Side-chain choices in a minibinder against a DUF3303 protein

A binder for this site had to cover nonpolar side chains while accommodating the charged and polar groups among them, on a surface built from helices, strands and loops. The target was a DUF3303 domain-containing protein from Chloroflexota, and the binder was a helical minibinder of 91 residues. All structures and binding effects were computed, not measured, and may be mistaken.

Target sequence: MLYLASLSHTPEKCPGVALEIRDRVLRMSSTMTDVLQSHGCTLQGAWVSKSAHLTFMVLDAPNAHAVDDAMVDLGLAVWNTATTYPVITLEEAVAGLPQ

Starting binder: SKRGEIERAIERLIKAIKEGDNEEIERAFRRILEIVEGSAKLQRDAIELSEEKLAEEQAKEPNQKIRGGFAMALAILQMLVYNAEEAEAQQ

Structure prediction before any mutation:
Amino acid sequence: MLYLASLSHTPEKCPGVALEIRDRVLRMSSTMTDVLQSHGCTLQGAWVSKSAHLTFMVLDAPNAHAVDDAMVDLGLAVWNTATTYPVITLEEAVAGLPQ
Amino acid sequence: SKRGEIERAIERLIKAIKEGDNEEIERAFRRILEIVEGSAKLQRDAIELSEEKLAEEQAKEPNQKIRGGFAMALAILQMLVYNAEEAEAQQ
Repeated sequence: MLYLASLSHTPEKCPGVALEIRDRVLRMSSTMTDVLQSHGCTLQGAWVSKSAHLTFMVLDAPNAHAVDDAMVDLGLAVWNTATTYPVITLEEAVAGLPQ
Repeated sequence: SKRGEIERAIERLIKAIKEGDNEEIERAFRRILEIVEGSAKLQRDAIELSEEKLAEEQAKEPNQKIRGGFAMALAILQMLVYNAEEAEAQQ
């Protein structure tokens, strides 16, 4: 199932400014796909709004708790507030569900 | 050239993602950051080149875990190479 995670941080916690957060992101970069996979999650896409200090991630996951646990285990909840939404594609919404 | 060094570091990152070489992934990210430090132009170049090369690799990659790795790498570069205004102020 698809989930959209919205990750928001304050300007002073931005990896472009705070060396501690930058180092967390670099350490996360080496293990992120393995940590996600350990929760049954795969990253489908990610986007950053620099001026809004927001990251959006679309994840394929078994449930919302798996997404939440993955955000915690990645260390993202240390410097972000995460909001997770269950989503479907626009095509799925139009076609009606389930088949 | 420094743009050529960025391109090689991105290719190194792509190879590391395909191979699942976590230490090499981190080293490639650190190399990109080292090259672009203090230069808003090089930071924009790194983002532009990454969007081009990583999106291309993601689109043709059949393995979903590796596709996720390319999506993650693009997001991480955008997080890390985000502050062009501070880089320009240091010049």

Each variant was made from, and compared with, the working design, meaning the best up to that point. Swaps were always in the binder, and the contact partners named belong to the target.

1. Met79Tyr/Asn83Tyr changed two residues in helix 4. Met79 had rested on target Val25 and Thr55, while Asn83 only grazed Gly16. The calculation favored the pair, which was kept. Tyr79 lay against His9, Cys14, Pro15 and Val48 and hydrogen-bonded to Thr55, and Tyr83 settled on Gly16. The rings probably filled space beside the target loop, though their contributions were not separated here.

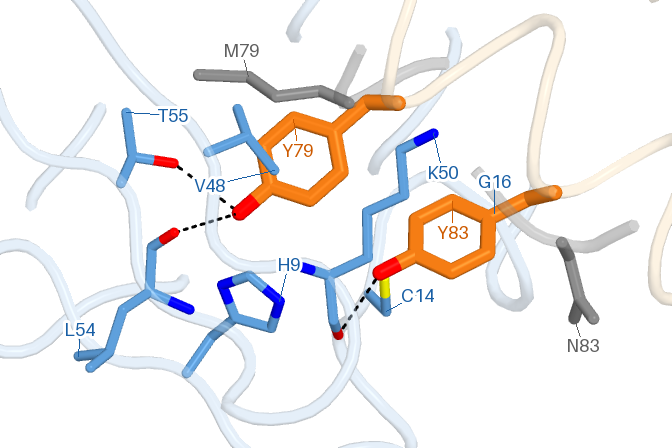
Met79Tyr/Asn83Tyr, with old side chains gray, new ones orange, and target residues including His9, Cys14, Gly16, Val48 and Thr55 blue. In every panel, a dashed line is a polar contact in that particular model; the text follows the consensus of the predictions, so the two can differ.

2. Gln64Leu replaced a helix 4 glutamine that touched target Gln44 and hydrogen-bonded to the Leu43 backbone. The variant was inferior by the score and was dropped. Leu64 found no lasting partner, suggesting that this spot needed a side chain able to hydrogen-bond.

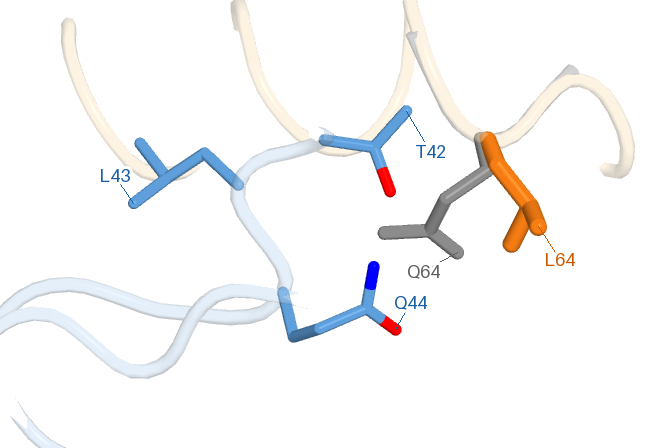
Gln64Leu beside target Thr42, Leu43 and Gln44.

3. Leu80Met altered a helix 4 residue lying against target Arg22 and Leu26. It was favored by the calculation and joined the working design. Met80 touched Gly16 and Arg22, perhaps because an unbranched chain reached the loop more easily. Among other shifts, binder Glu37 gained a salt bridge to Arg22, while binder Asn22 lost its hydrogen bond to Asp34.

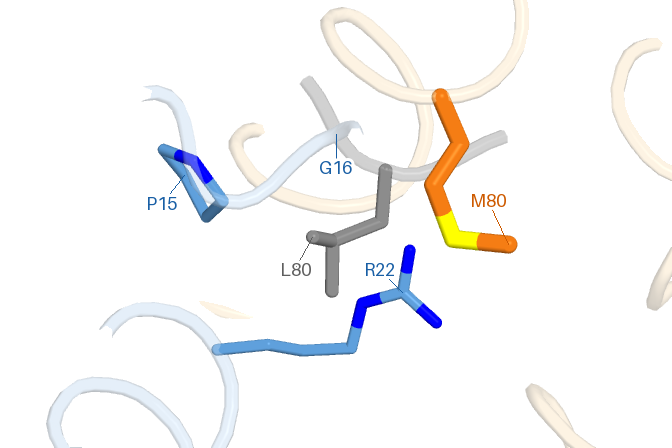
Leu80Met near target Pro15, Gly16 and Arg22, with the old binder superimposed on the new pose.

4. Arg30Tyr removed a helix 2 arginine that paired with target Asp23 and touched Leu26, but sat near the like-charged Arg27. The calculation strongly disfavored it, so arginine stayed. Tyr30 still touched Leu26 but offered Asp23 only a hydrogen bond. Losing the charge pair probably mattered, and binder Phe29, Leu33 and Glu37 also lost contacts.

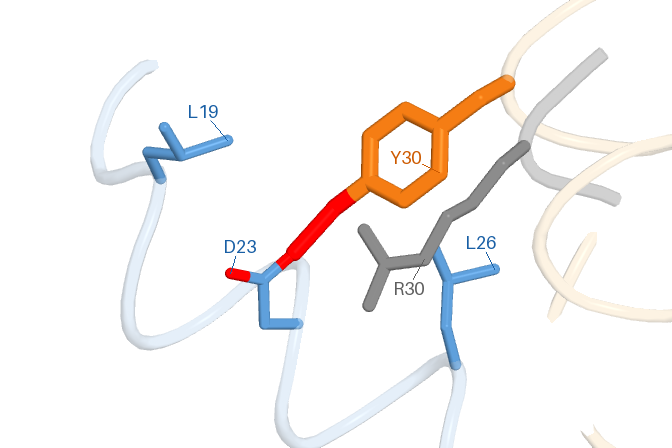
Arg30Tyr with target Leu19, Asp23 and Leu26.

5. Tyr79Met restored the original residue where tyrosine contacted target His9, Cys14, Pro15, Val48, Lys50 and His53 and hydrogen-bonded to Leu54 and Thr55. Far inferior by the score, the reversal was discarded. The binder could no longer be placed reliably. This isolated the value of Tyr79 in the working design, which likely came from combining a broad ring with a hydroxyl.

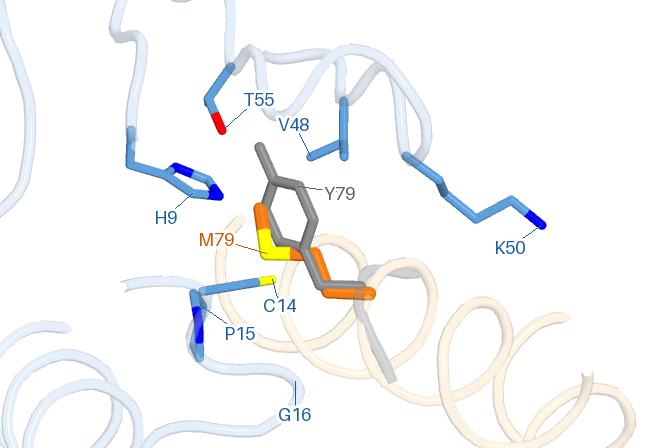
Tyr79Met among target His9, Cys14, Pro15, Val48, Lys50 and Thr55.

6. Met72Val shortened a helix 4 side chain that met target Val25, Met28, Ser29 and Met32. This variant proved superior by the score and was carried forward. Val72 retained Ser29 and Met32, while binder Glu26 gained a hydrogen bond to Ser30 and binder Lys65 a salt bridge to Asp34. A compact nonpolar residue may have let the helices seat better.

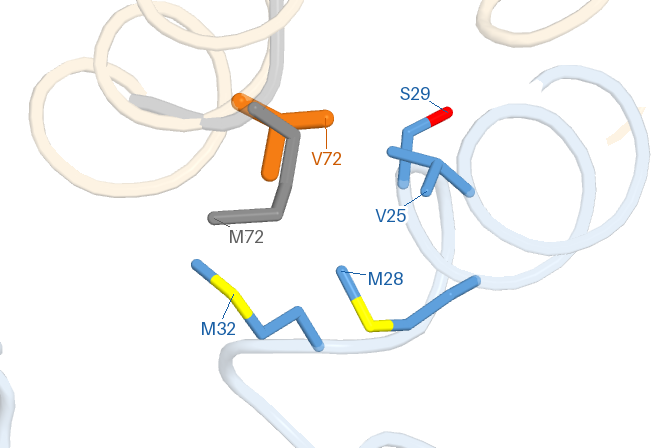
Met72Val facing target Val25, Met28, Ser29 and Met32.

7. Val72Ser put a small polar residue where valine touched target Ser29 and Met32. It was heavily disfavored by the calculation, and valine remained. No dependable binding arrangement emerged. Smallness alone was apparently insufficient, and burying a hydroxyl beside Met32 was probably costly.

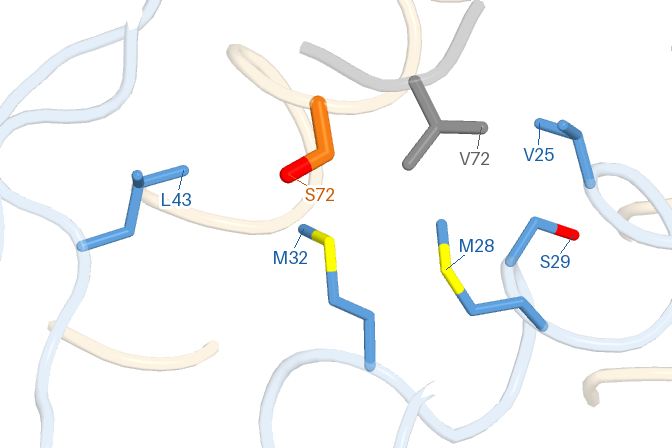
Val72Ser overlaid on the earlier pose, near target Met28, Ser29, Met32 and Leu43.

8. Arg30Ile/Ile76Trp replaced both the arginine paired with target Asp23 and a helix 4 isoleucine resting on Arg22 and Val25. The result was far inferior by the score and was set aside. Its placement on the target was uncertain. The lost charge, crowding by tryptophan, or both could have been responsible.

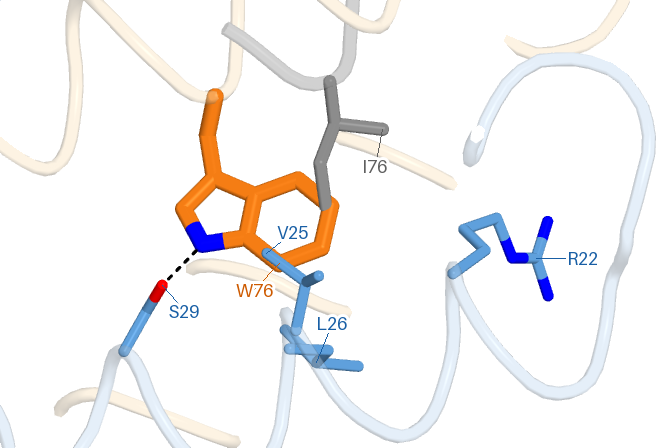
The Ile76Trp swap with target Arg22, Val25, Leu26 and Ser29.

9. Asn22Lys/Leu54Lys introduced two positive charges. Binder Asn22 in helix 2 had touched target Ser30, whereas binder Leu54 in helix 3 had no persistent target contact. The calculation strongly disfavored the pair, and neither swap was kept. With no reliable complex, contacts could not explain this, although losing the leucine might have disturbed the binder's own fold.

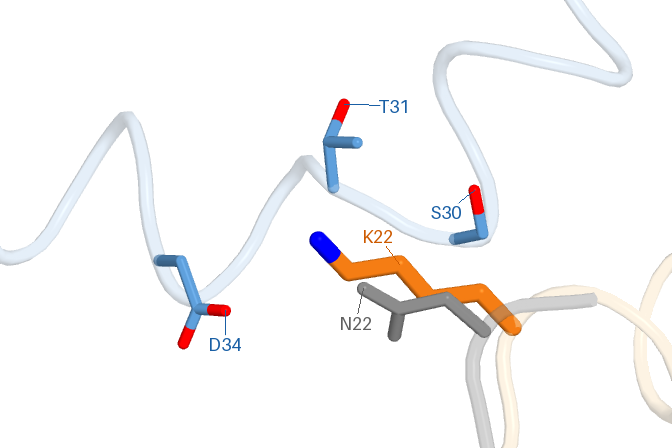
The Asn22Lys swap near target Ser30, Thr31 and Asp34.

10. Gly68Ile added a branched side chain where helix 4 only brushed target Met32, Thr33 and Leu43. By the score it was far inferior, so glycine stayed. The model gave no trustworthy placement. Glycine's faint contacts may have reflected a close approach with no room for isoleucine.

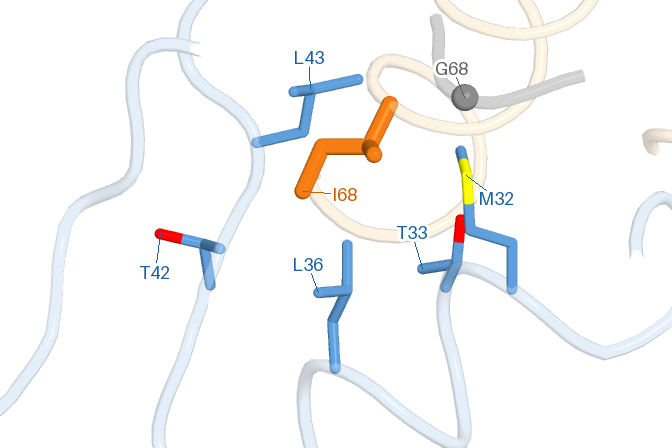
Gly68Ile superimposed on the earlier pose, beside target Met32, Thr33, Leu36 and Leu43.

11. Arg67Phe/Ile76Leu changed two helix 4 positions. Arg67 had touched target Leu43 and hydrogen-bonded to its backbone, and Ile76 had lain on Arg22 and Val25. Favored by the calculation, this became the working design. Phe67 spread over Leu43, Gln44 and Gly45, and Leu76 added Pro15 to isoleucine's partners, although binder Met80 left Gly16. Better coverage of the strand, the loop or both was a plausible cause.

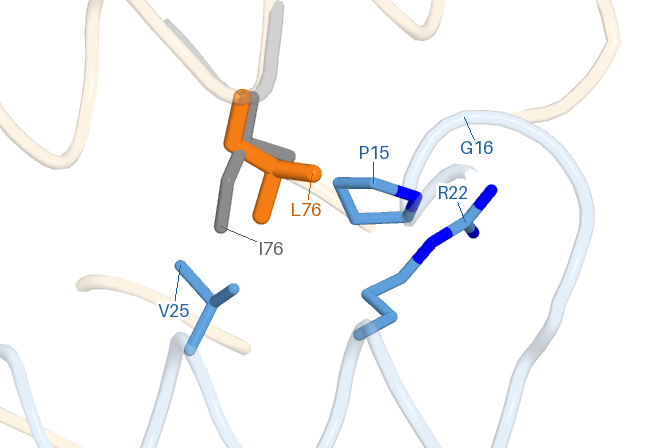
The Ile76Leu swap with target Pro15, Gly16, Arg22 and Val25.

12. Tyr79Glu/Tyr83Gln exchanged both rings for flexible polar chains. Tyr79 had occupied its site between target His9, Pro15, Val48 and Thr55, while Tyr83 touched Cys14, Gly16, Val17 and His53 and hydrogen-bonded to the Pro11 backbone. The variant was strongly disfavored by the calculation and abandoned. No convincing complex formed, probably because aromatic packing was lost and a charge faced burial.

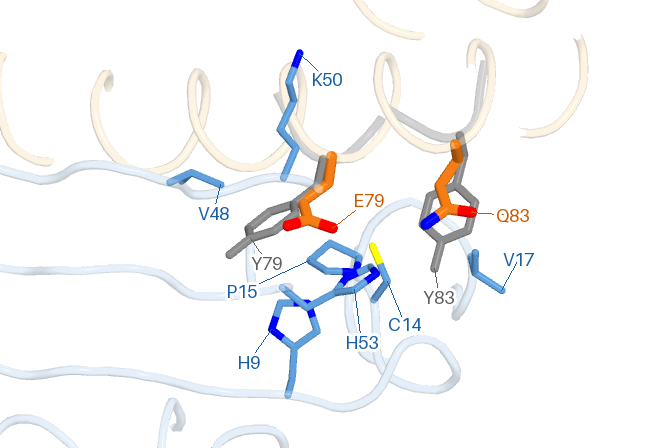
Tyr79Glu/Tyr83Gln among target His9, Cys14, Pro15, Val17, Val48 and His53.

13. Lys65Ile/Glu85Val removed two charges from helix 4. Lys65 had touched target Thr33 and formed a salt bridge with Asp34, and Glu85 had formed another with Lys50. The pair came out far inferior by the score and was not retained. The binder's position became uncertain, suggesting that one or both bridges helped to orient it.

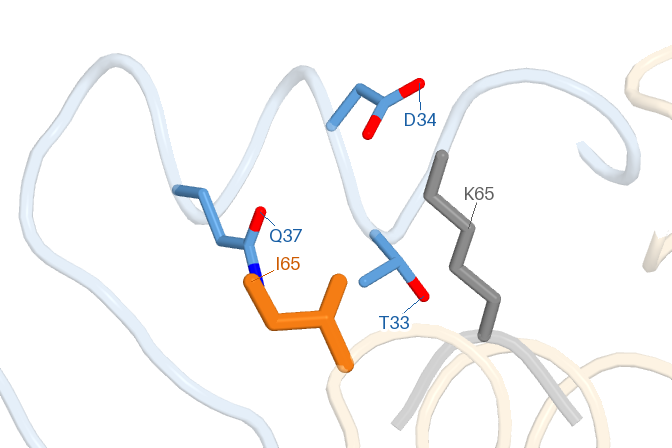
The Lys65Ile swap overlaid on the earlier pose, with target Thr33, Asp34 and Gln37.

14. Leu76Ala trimmed the side chain that met target Pro15, Arg22 and Val25. The calculation disfavored it by a wide margin, and leucine remained. Ala76 scarcely reached Val25, and binder Glu26, Leu33 and Tyr79 also lost interactions. The trimming likely left a gap that loosened the wider interface.

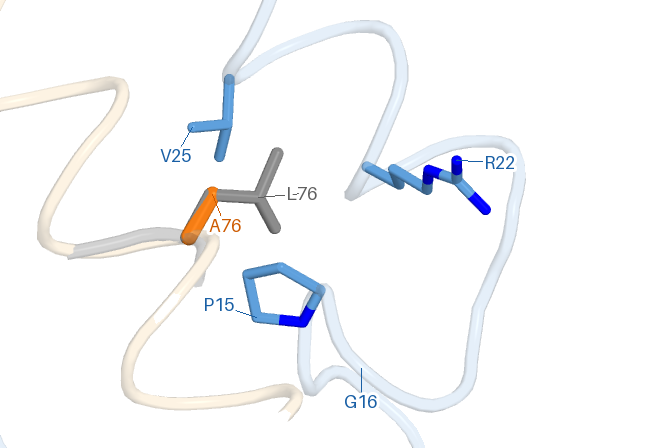
Leu76Ala facing target Pro15, Gly16, Arg22 and Val25.

15. Glu26Asp shortened a helix 2 acid that lay against target Ser30 and hydrogen-bonded to it. This swap was far inferior by the score and was dropped. Asp26 merely skimmed target Leu26, and binder Leu33 lost contact with Arg22. Since the charge was unchanged, reach was probably what mattered.

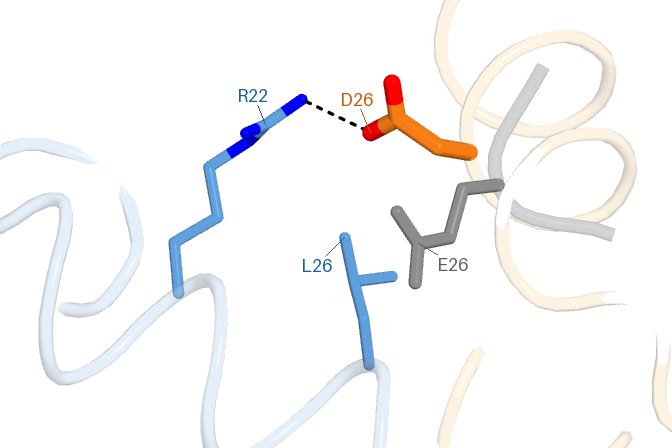
Glu26Asp near target Arg22 and Leu26, with the old binder superimposed on the new pose.

16. Asn22Lys/Val72Met changed the asparagine touching target Ser30 and the valine now resting on Met28, Ser29 and Met32. The calculation disfavored the combination, leaving the working design as it was. Lys22 touched Ser30 and Thr31, Met72 kept valine's partners, and binder Tyr82 lost His53. These contacts explained little. The result agreed with the earlier preference for valine, but lysine may also have contributed.

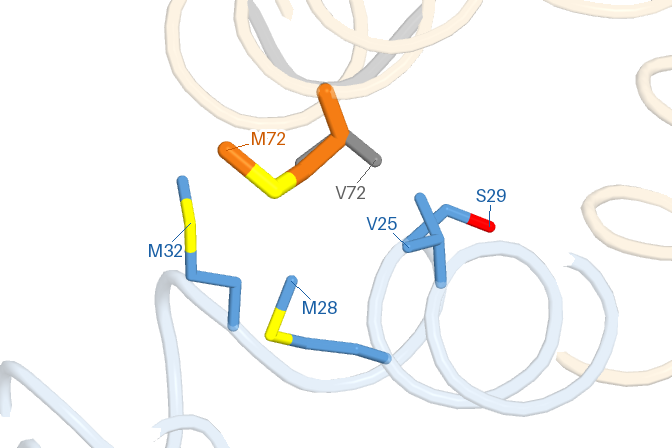
The Val72Met swap beside target Val25, Met28, Ser29 and Met32.

The best design overall was variant 11, carrying Arg67Phe/Met72Val/Ile76Leu/Met79Tyr/Leu80Met/Asn83Tyr. It was far superior to the start by the score, and its interface was predicted with confidence.

Final binder: SKRGEIERAIERLIKAIKEGDNEEIERAFRRILEIVEGSAKLQRDAIELSEEKLAEEQAKEPNQKIFGGFAVALALLQYMVYYAEEAEAQQ

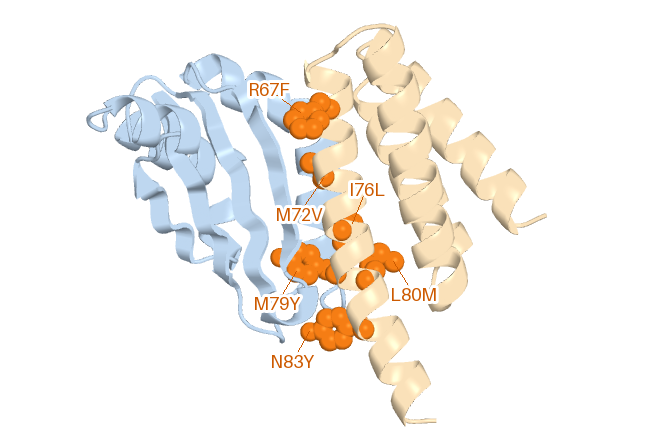
The final complex, with the target pale blue, the binder pale orange, and side chains that differ from the start as orange spheres.

The predictions favored a binder whose helix 4 carried carefully sized aromatic and nonpolar side chains. Single swaps supported Tyr79 between the target's loop and strands, compact Val72 against Met32, Met80 against Arg22, and leucine over alanine at position 76 beside Val25. Binder Phe67 on the strand and Tyr83 on the loop also belonged to favored variants, but were never tested alone.

Around this core, the predictions favored polar groups with suitable charge and reach: binder Arg30 for target Asp23, Glu26 for Ser30, and Gln64 for the Leu43 backbone. The salt bridges from binder Lys65 to Asp34 and Glu85 to Lys50 were supported only jointly. The changes to avoid, by these calculations, were bulk at binder position 68, serine at 72, alanine at 76, loss of the tyrosine at 79, and shortening or removing those polar partners.